Biochemist: What are the two sequences?

Structural biologist: The target is a DUF3775 domain-containing protein from Legionellaceae: MLNIEPHKIRDILNQIKCFQEKEDEYPKLTCEKDSLYVLSDPWYQSVLNKINTLPPDQQATLVALLYLGHGDFKKSEWTEAFAIAHDQLTNHIGQYLLSQPKVINYIENGLKILGFTN

The starting minibinder is: NSRHPTREELIRRAHILSMIVSEDPNFTQEEIRHILDLIEDFFENASDDEEERREQARALIDRIFEEFAEHLSDDPNLRRFLLDSLMAR

The two are predicted to dock like this:
């Protein structure tokens, strides 16, 4: 059904979660330096590379799951959500997904809506 | 009325910055810091009214693409993702 195995999606979400939990270790600096400091974190770069090296169809699946879990589309509109996500792809989907504060919750909810719960 | 941003806010701003500066490896450090300053100003001054905030986000995106046209092609998809990221709550 999905063009990417649900367990692979959950592995990506776990890596995002681990990165978010690691964030508590960053020192408080000036606003300028604090944001740039995050970009140099090897863990952050690893998560970005994992997402950005997925085949485009799989990247579109992640974005469409985000849309579905956010409530932009119903389950019956999955094909439309996927087509829109695929049409809109850029080279920076990892950055886009990580910029969404509730990305883990939304993608998990999208999986649940499609029937891929544990 | 300035406050220190939370760790989550700093990381979100870093992701938004990364979407822009990853378009061209030739962005200078001065340019990257300027874009980050613009992003920070948006979040510090964002309206509680959603329509006003969306207009502020569009204005930021227009300014970045205009100021950095030598680095950035006018890409409607990138603009859309930036808008979504700036507006996400």

Biochemist: Where do they meet?

Structural biologist: Binder helix 1 runs across target Phe19, Asp34 to Leu39, Tyr44 and His92 to Pro101. Helix 2 touches target Ser35 and Leu36, and helix 4 covers target Asp87 to Ser99. All structures here, and all judgments of stronger, weaker or unchanged binding, are computed rather than measured.

Biochemist: Imagine the binder with Arg12Gln and Phe81Met. How does its affinity compare?

Structural biologist: It is predicted to be much higher, making this the running best. On helix 1, Gln12 keeps target Pro101 and adds Ser99. On helix 4, Met81 retains target Thr90, Ile93 and Tyr96 but releases Gln88 and Leu89. A flexible chain may fit better than a ring, though either edit could be responsible.

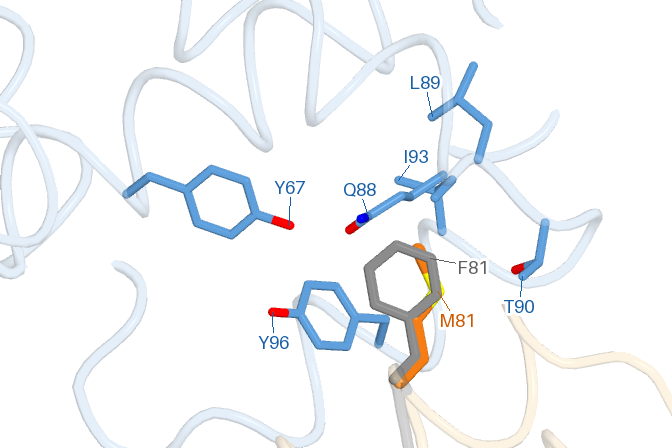
Phe81Met near target Thr90, Ile93 and Tyr96, with the old side chain gray, the new one orange and target residues blue. Each close-up shows one of several predicted models, with close polar atoms joined by dashes; the text goes by what most predictions agree on, which may be fewer bonds.

Biochemist: Do Gln12Asn and Leu78Ala help or hurt?

Structural biologist: They hurt predicted binding. Asn12 loses target Pro101 and only grazes Ser99, so it may be too short. Binder position 78 hardly meets the target either way.

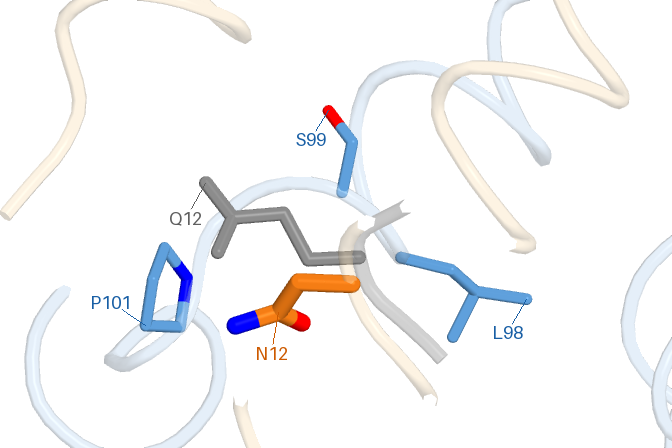
Gln12Asn beside target Ser99 and Pro101.

Biochemist: Is the Leu10Lys, Arg33Glu variant a poorer binder?

Structural biologist: No, it is predicted to bind better, and both edits are kept. Lys10 preserves leucine's contacts and adds a salt bridge to target Asp34. On helix 2, Glu33 settles against target Lys33, which also pairs with binder Asp37. Both edits plausibly improve charge matching.

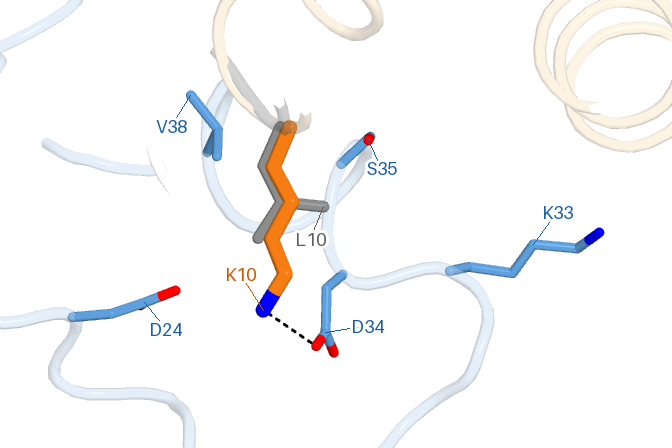
Leu10Lys near target Asp24, Asp34 and Ser35.

Biochemist: Should Glu23Pro with Gln29Lys count as a gain of binding?

Structural biologist: No, the prediction is a large loss. Pro23 touches target His92 but cannot make glutamate's hydrogen bond, and may distort helix 1. Binder position 29 merely loses a faint touch on target Leu36.

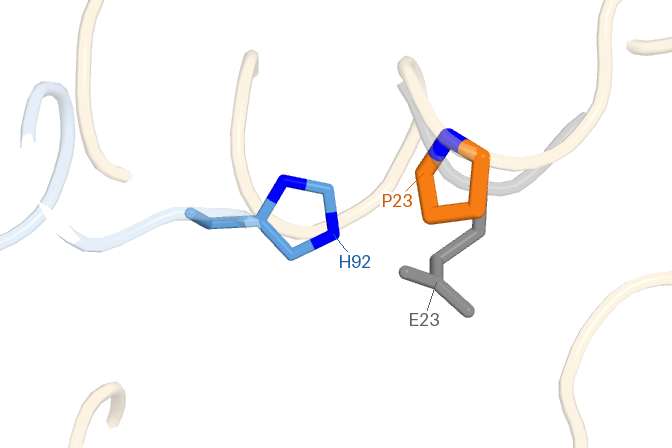
Glu23Pro beside target His92.

Biochemist: Suppose the running best carries Ala14Glu and Arg89Gln. What happens to affinity?

Structural biologist: Predicted affinity falls. Ala14 nestles against target Ser35, Val38 and Leu39, whereas glutamate keeps only Val38, adding a hydrogen bond to its backbone. The spot probably suits something small and uncharged. Binder position 89 stays peripheral.

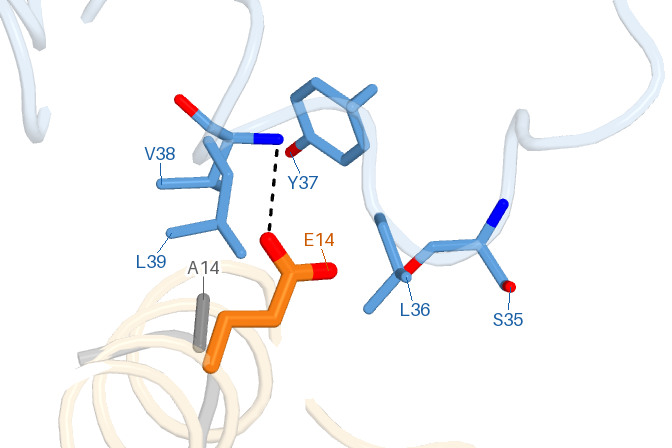
Ala14Glu near target Ser35, Val38 and Leu39.

Biochemist: Do Arg80Leu and Ser85Asn help or hurt?

Structural biologist: They hurt badly in the prediction. Leu80 largely gives up arginine's packing on target Gln88. Asn85 keeps serine's hydrogen bonds to target Ser99 and Gln100 and adds packing. Lost reach or extra bulk could be the cause.

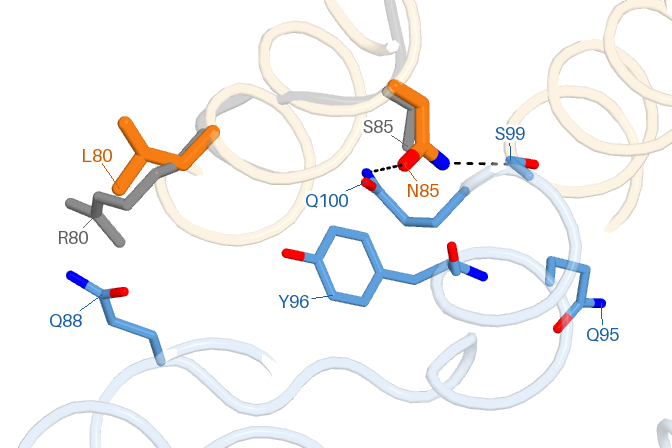
Ser85Asn and Arg80Leu near target Gln88, Ser99 and Gln100.

Biochemist: Do Met19Phe and Ala88Met make a poorer binder?

Structural biologist: Yes, a far poorer one is predicted. Phe19 on the binder meets target His92, Gln95 and Tyr96, just as methionine does, and Met88 adds target His70 to Gln100. Several other helix 1 contacts disappear, so the bulk may shift the helix.

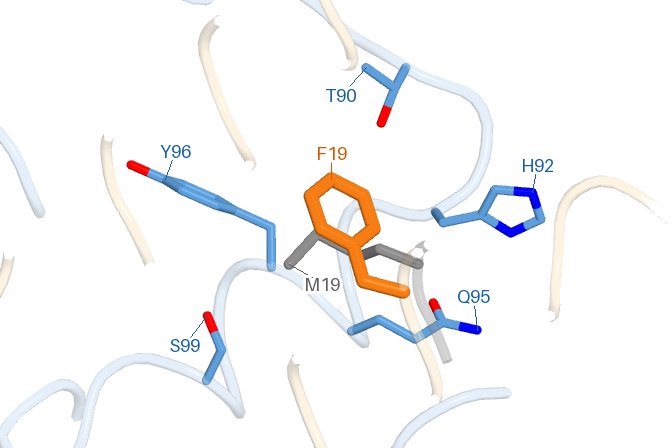
Met19Phe near target His92, Gln95 and Tyr96.

Biochemist: Is Met81Leu a gain-of-binding edit?

Structural biologist: No, it loses much predicted binding. Leucine keeps target Thr90 and Tyr96 but misses Ile93 and Leu89, which methionine reaches in the running best. Its branched shape may fit poorly, so hydrophobicity alone seems insufficient.

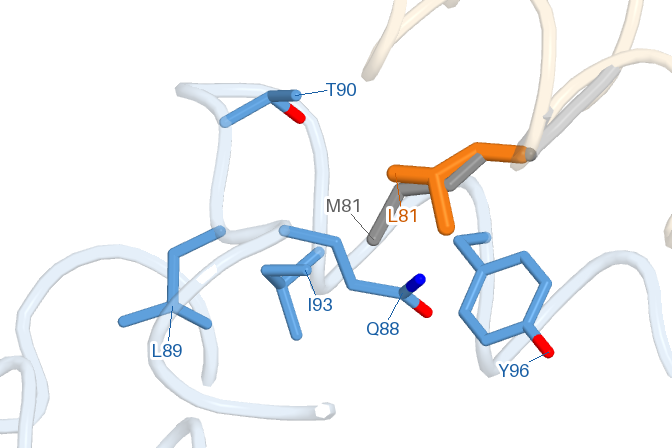
Met81Leu near target Leu89, Thr90, Ile93 and Tyr96.

Biochemist: Picture Glu8Gly with Leu17Lys, both on helix 1. How does affinity compare?

Structural biologist: It is expected to be much lower. Gly8 loses only a faint touch on target Pro101, but glycine tends to weaken helices. Lys17 packs more closely than leucine on target Leu36, bringing a charge to a greasy surface. Either might be costly.

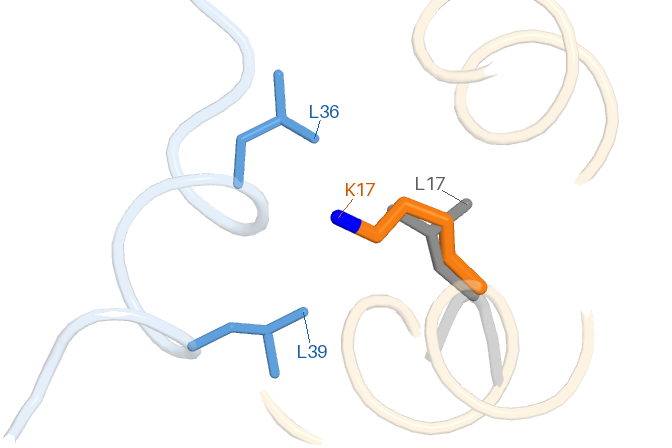
Leu17Lys beside target Leu36 and Leu39.

Biochemist: Do Met19Tyr and Asp84Gly help or hurt?

Structural biologist: They hurt predicted binding greatly. Tyr19 keeps methionine's partners and adds a hydrogen bond to target Thr90, while Gly84 forfeits both packing and a hydrogen bond with target Tyr96. Both aromatics at 19 fare badly, though neither is tested alone.

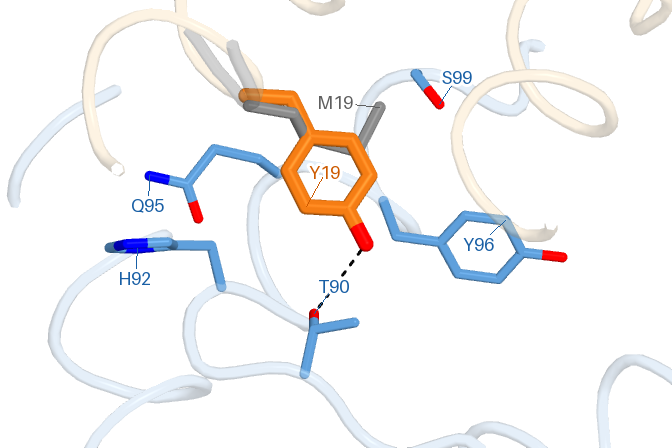
Met19Tyr near target Thr90, His92 and Tyr96.

Biochemist: Is the Met81Gln variant a poorer binder?

Structural biologist: Yes, it is predicted to be poorer. Glutamine hydrogen-bonds to target Thr90 and the Gln88 backbone but loses packing on Leu89 and Ile93. The polar contacts apparently compensate only partly.

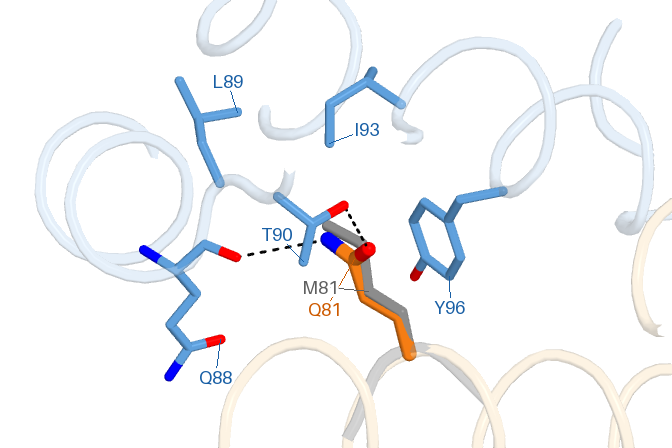
Met81Gln near target Gln88, Thr90 and Ile93.

Biochemist: Do Asp37Glu and Ala88Leu gain binding?

Structural biologist: No, the computed loss is large. Glu37 abandons the salt bridge to target Lys33 and approaches the like-charged target Glu32, although binder Glu33 picks up the bridge. Leu88 touches target Gln100, as alanine does. Repulsion or crowding could be responsible.

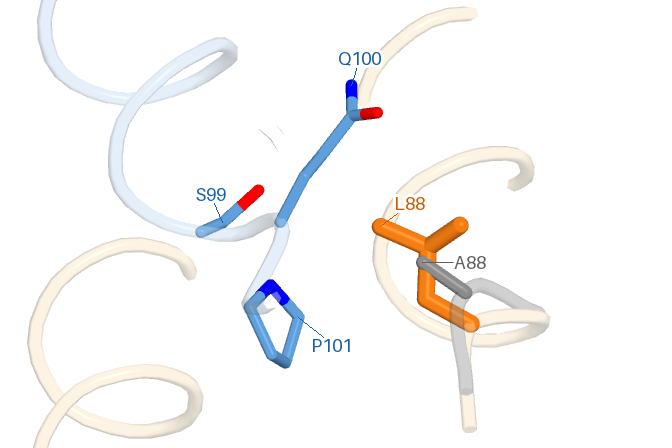
Ala88Leu beside target Gln100.

Biochemist: With Lys10Asn and Ile16Asn, how would affinity compare?

Structural biologist: It would be much lower, by prediction. Asn10 still contacts target Asp34 and Ser35, but the salt bridge is gone. Binder position 16 loses just a slight touch on target Ser99, though a polar residue there might also unsettle the fold.

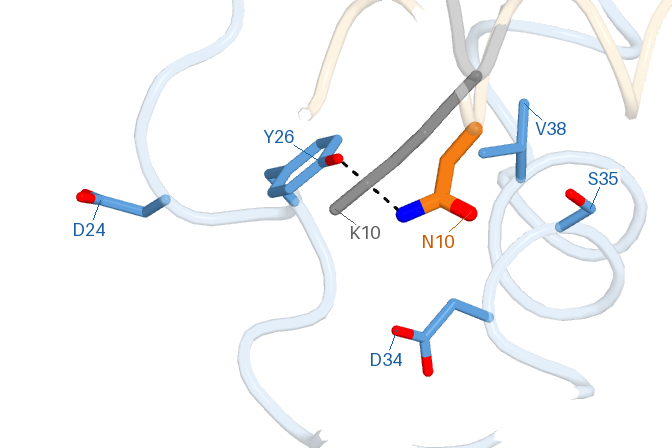
Lys10Asn near target Asp34 and Ser35.

Biochemist: Does His15Ser help or hurt?

Structural biologist: It helps predicted binding and joins the running best. Histidine packs on target Phe19, Tyr44, Gln95, Leu98 and Ser99. Serine keeps the last three and hydrogen-bonds to Tyr44, while binder Leu17 now meets target Leu39. The smaller side chain may let helix 1 seat better.

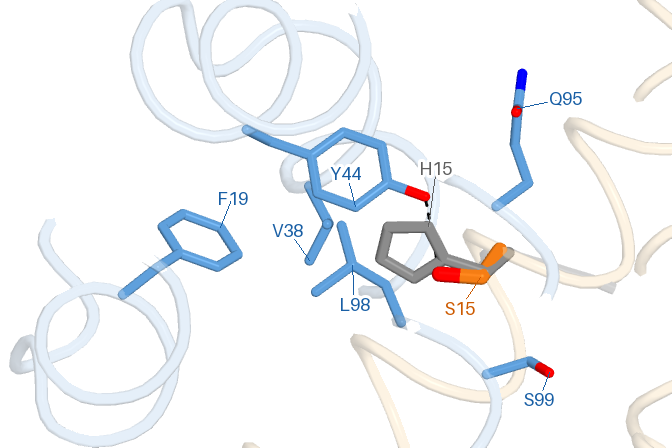
His15Ser near target Tyr44, Gln95, Leu98 and Ser99.

Biochemist: Do Glu33Leu and Leu36Arg make a poorer binder?

Structural biologist: No, a roughly equivalent one is predicted, and they are not kept. Leu33 loses target Lys33. Arg36 exchanges packing on target Lys33, Ser35 and Leu36 for a salt bridge to Asp34. Gains and losses may cancel.

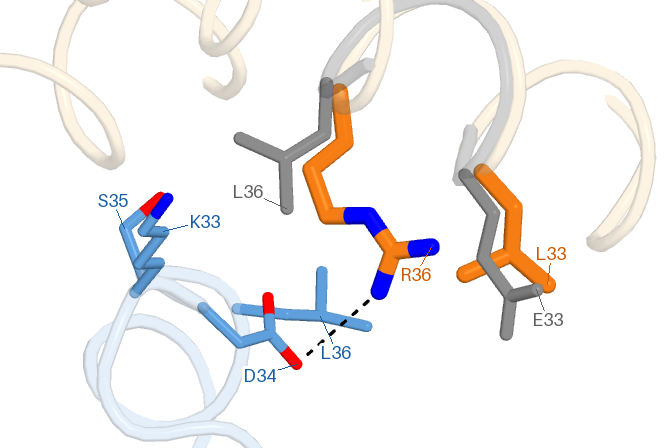
Leu36Arg and Glu33Leu near target Lys33, Asp34 and Leu36.

Biochemist: Is Glu55Arg with Met81Asn a gain-of-binding variant?

Structural biologist: No, predicted binding is about neutral, so the running best stands. Position 55, on binder helix 3, has no lasting target contact with either residue. Asn81 keeps target Tyr96 and hydrogen-bonds to Thr90 but loses Ile93. Leucine and glutamine lose Ile93 too, so contacts don't explain why this step is tolerated.

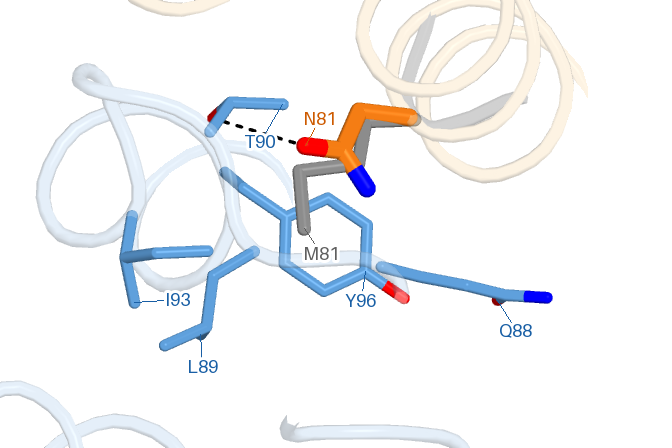
Met81Asn near target Thr90, Ile93 and Tyr96.

Biochemist: Imagine only Ser85Ala differs. How does affinity compare?

Structural biologist: Predicted affinity is roughly unchanged, and serine stays. Alanine gives up the hydrogen bond to target Ser99, suggesting that this bond contributes little.

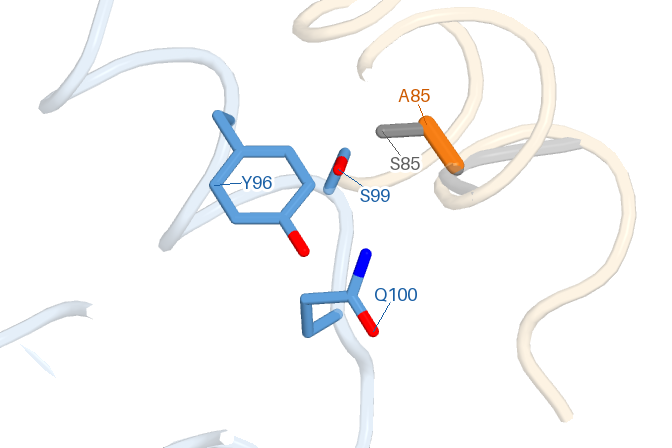
Ser85Ala beside target Ser99 and Gln100.

Biochemist: Which design is best overall?

Structural biologist: The one carrying Leu10Lys, Arg12Gln, His15Ser, Arg33Glu and Phe81Met, predicted to bind far better than the start: NSRHPTREEKIQRASILSMIVSEDPNFTQEEIEHILDLIEDFFENASDDEEERREQARALIDRIFEEFAEHLSDDPNLRRMLLDSLMAR

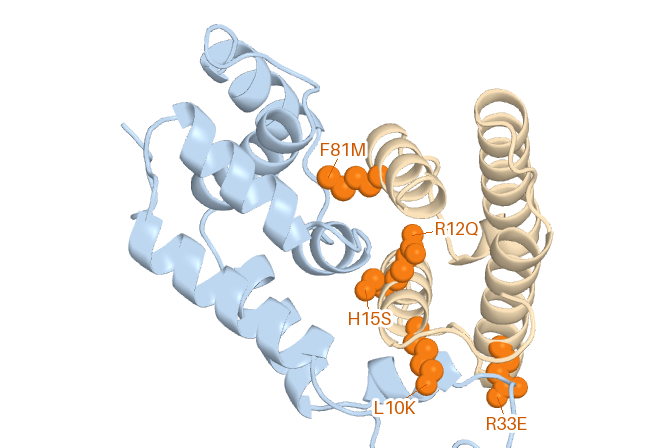
The final complex, with the target pale blue, the binder pale orange and side chains that differ from the start as orange spheres.

Biochemist: So what does this target want from a binder?

Structural biologist: The predictions favor an interface carried by helices 1 and 4. Helix 1 does best with small residues at 14 and 15, where serine bonds to target Tyr44. It also favors Lys10 facing target Asp24 and Asp34, Gln12 reaching Pro101, flexible Met19 against Tyr96, and Glu23 bonding to His92. On helix 4, the predictions favor Met81 against target Thr90, Ile93 and Tyr96, though asparagine is tolerated in one pairing, with Arg80 on target Gln88 and Asp84 on Tyr96. Helix 2 contributes Glu33 and Asp37 beside target Lys33.

The clearest things to avoid are leucine and glutamine at 81. Paired edits argue, less certainly, against aromatics at 19, bulk at 88, charge at 14 or 17, a longer acid at 37, and glycine or proline in the contacting helices.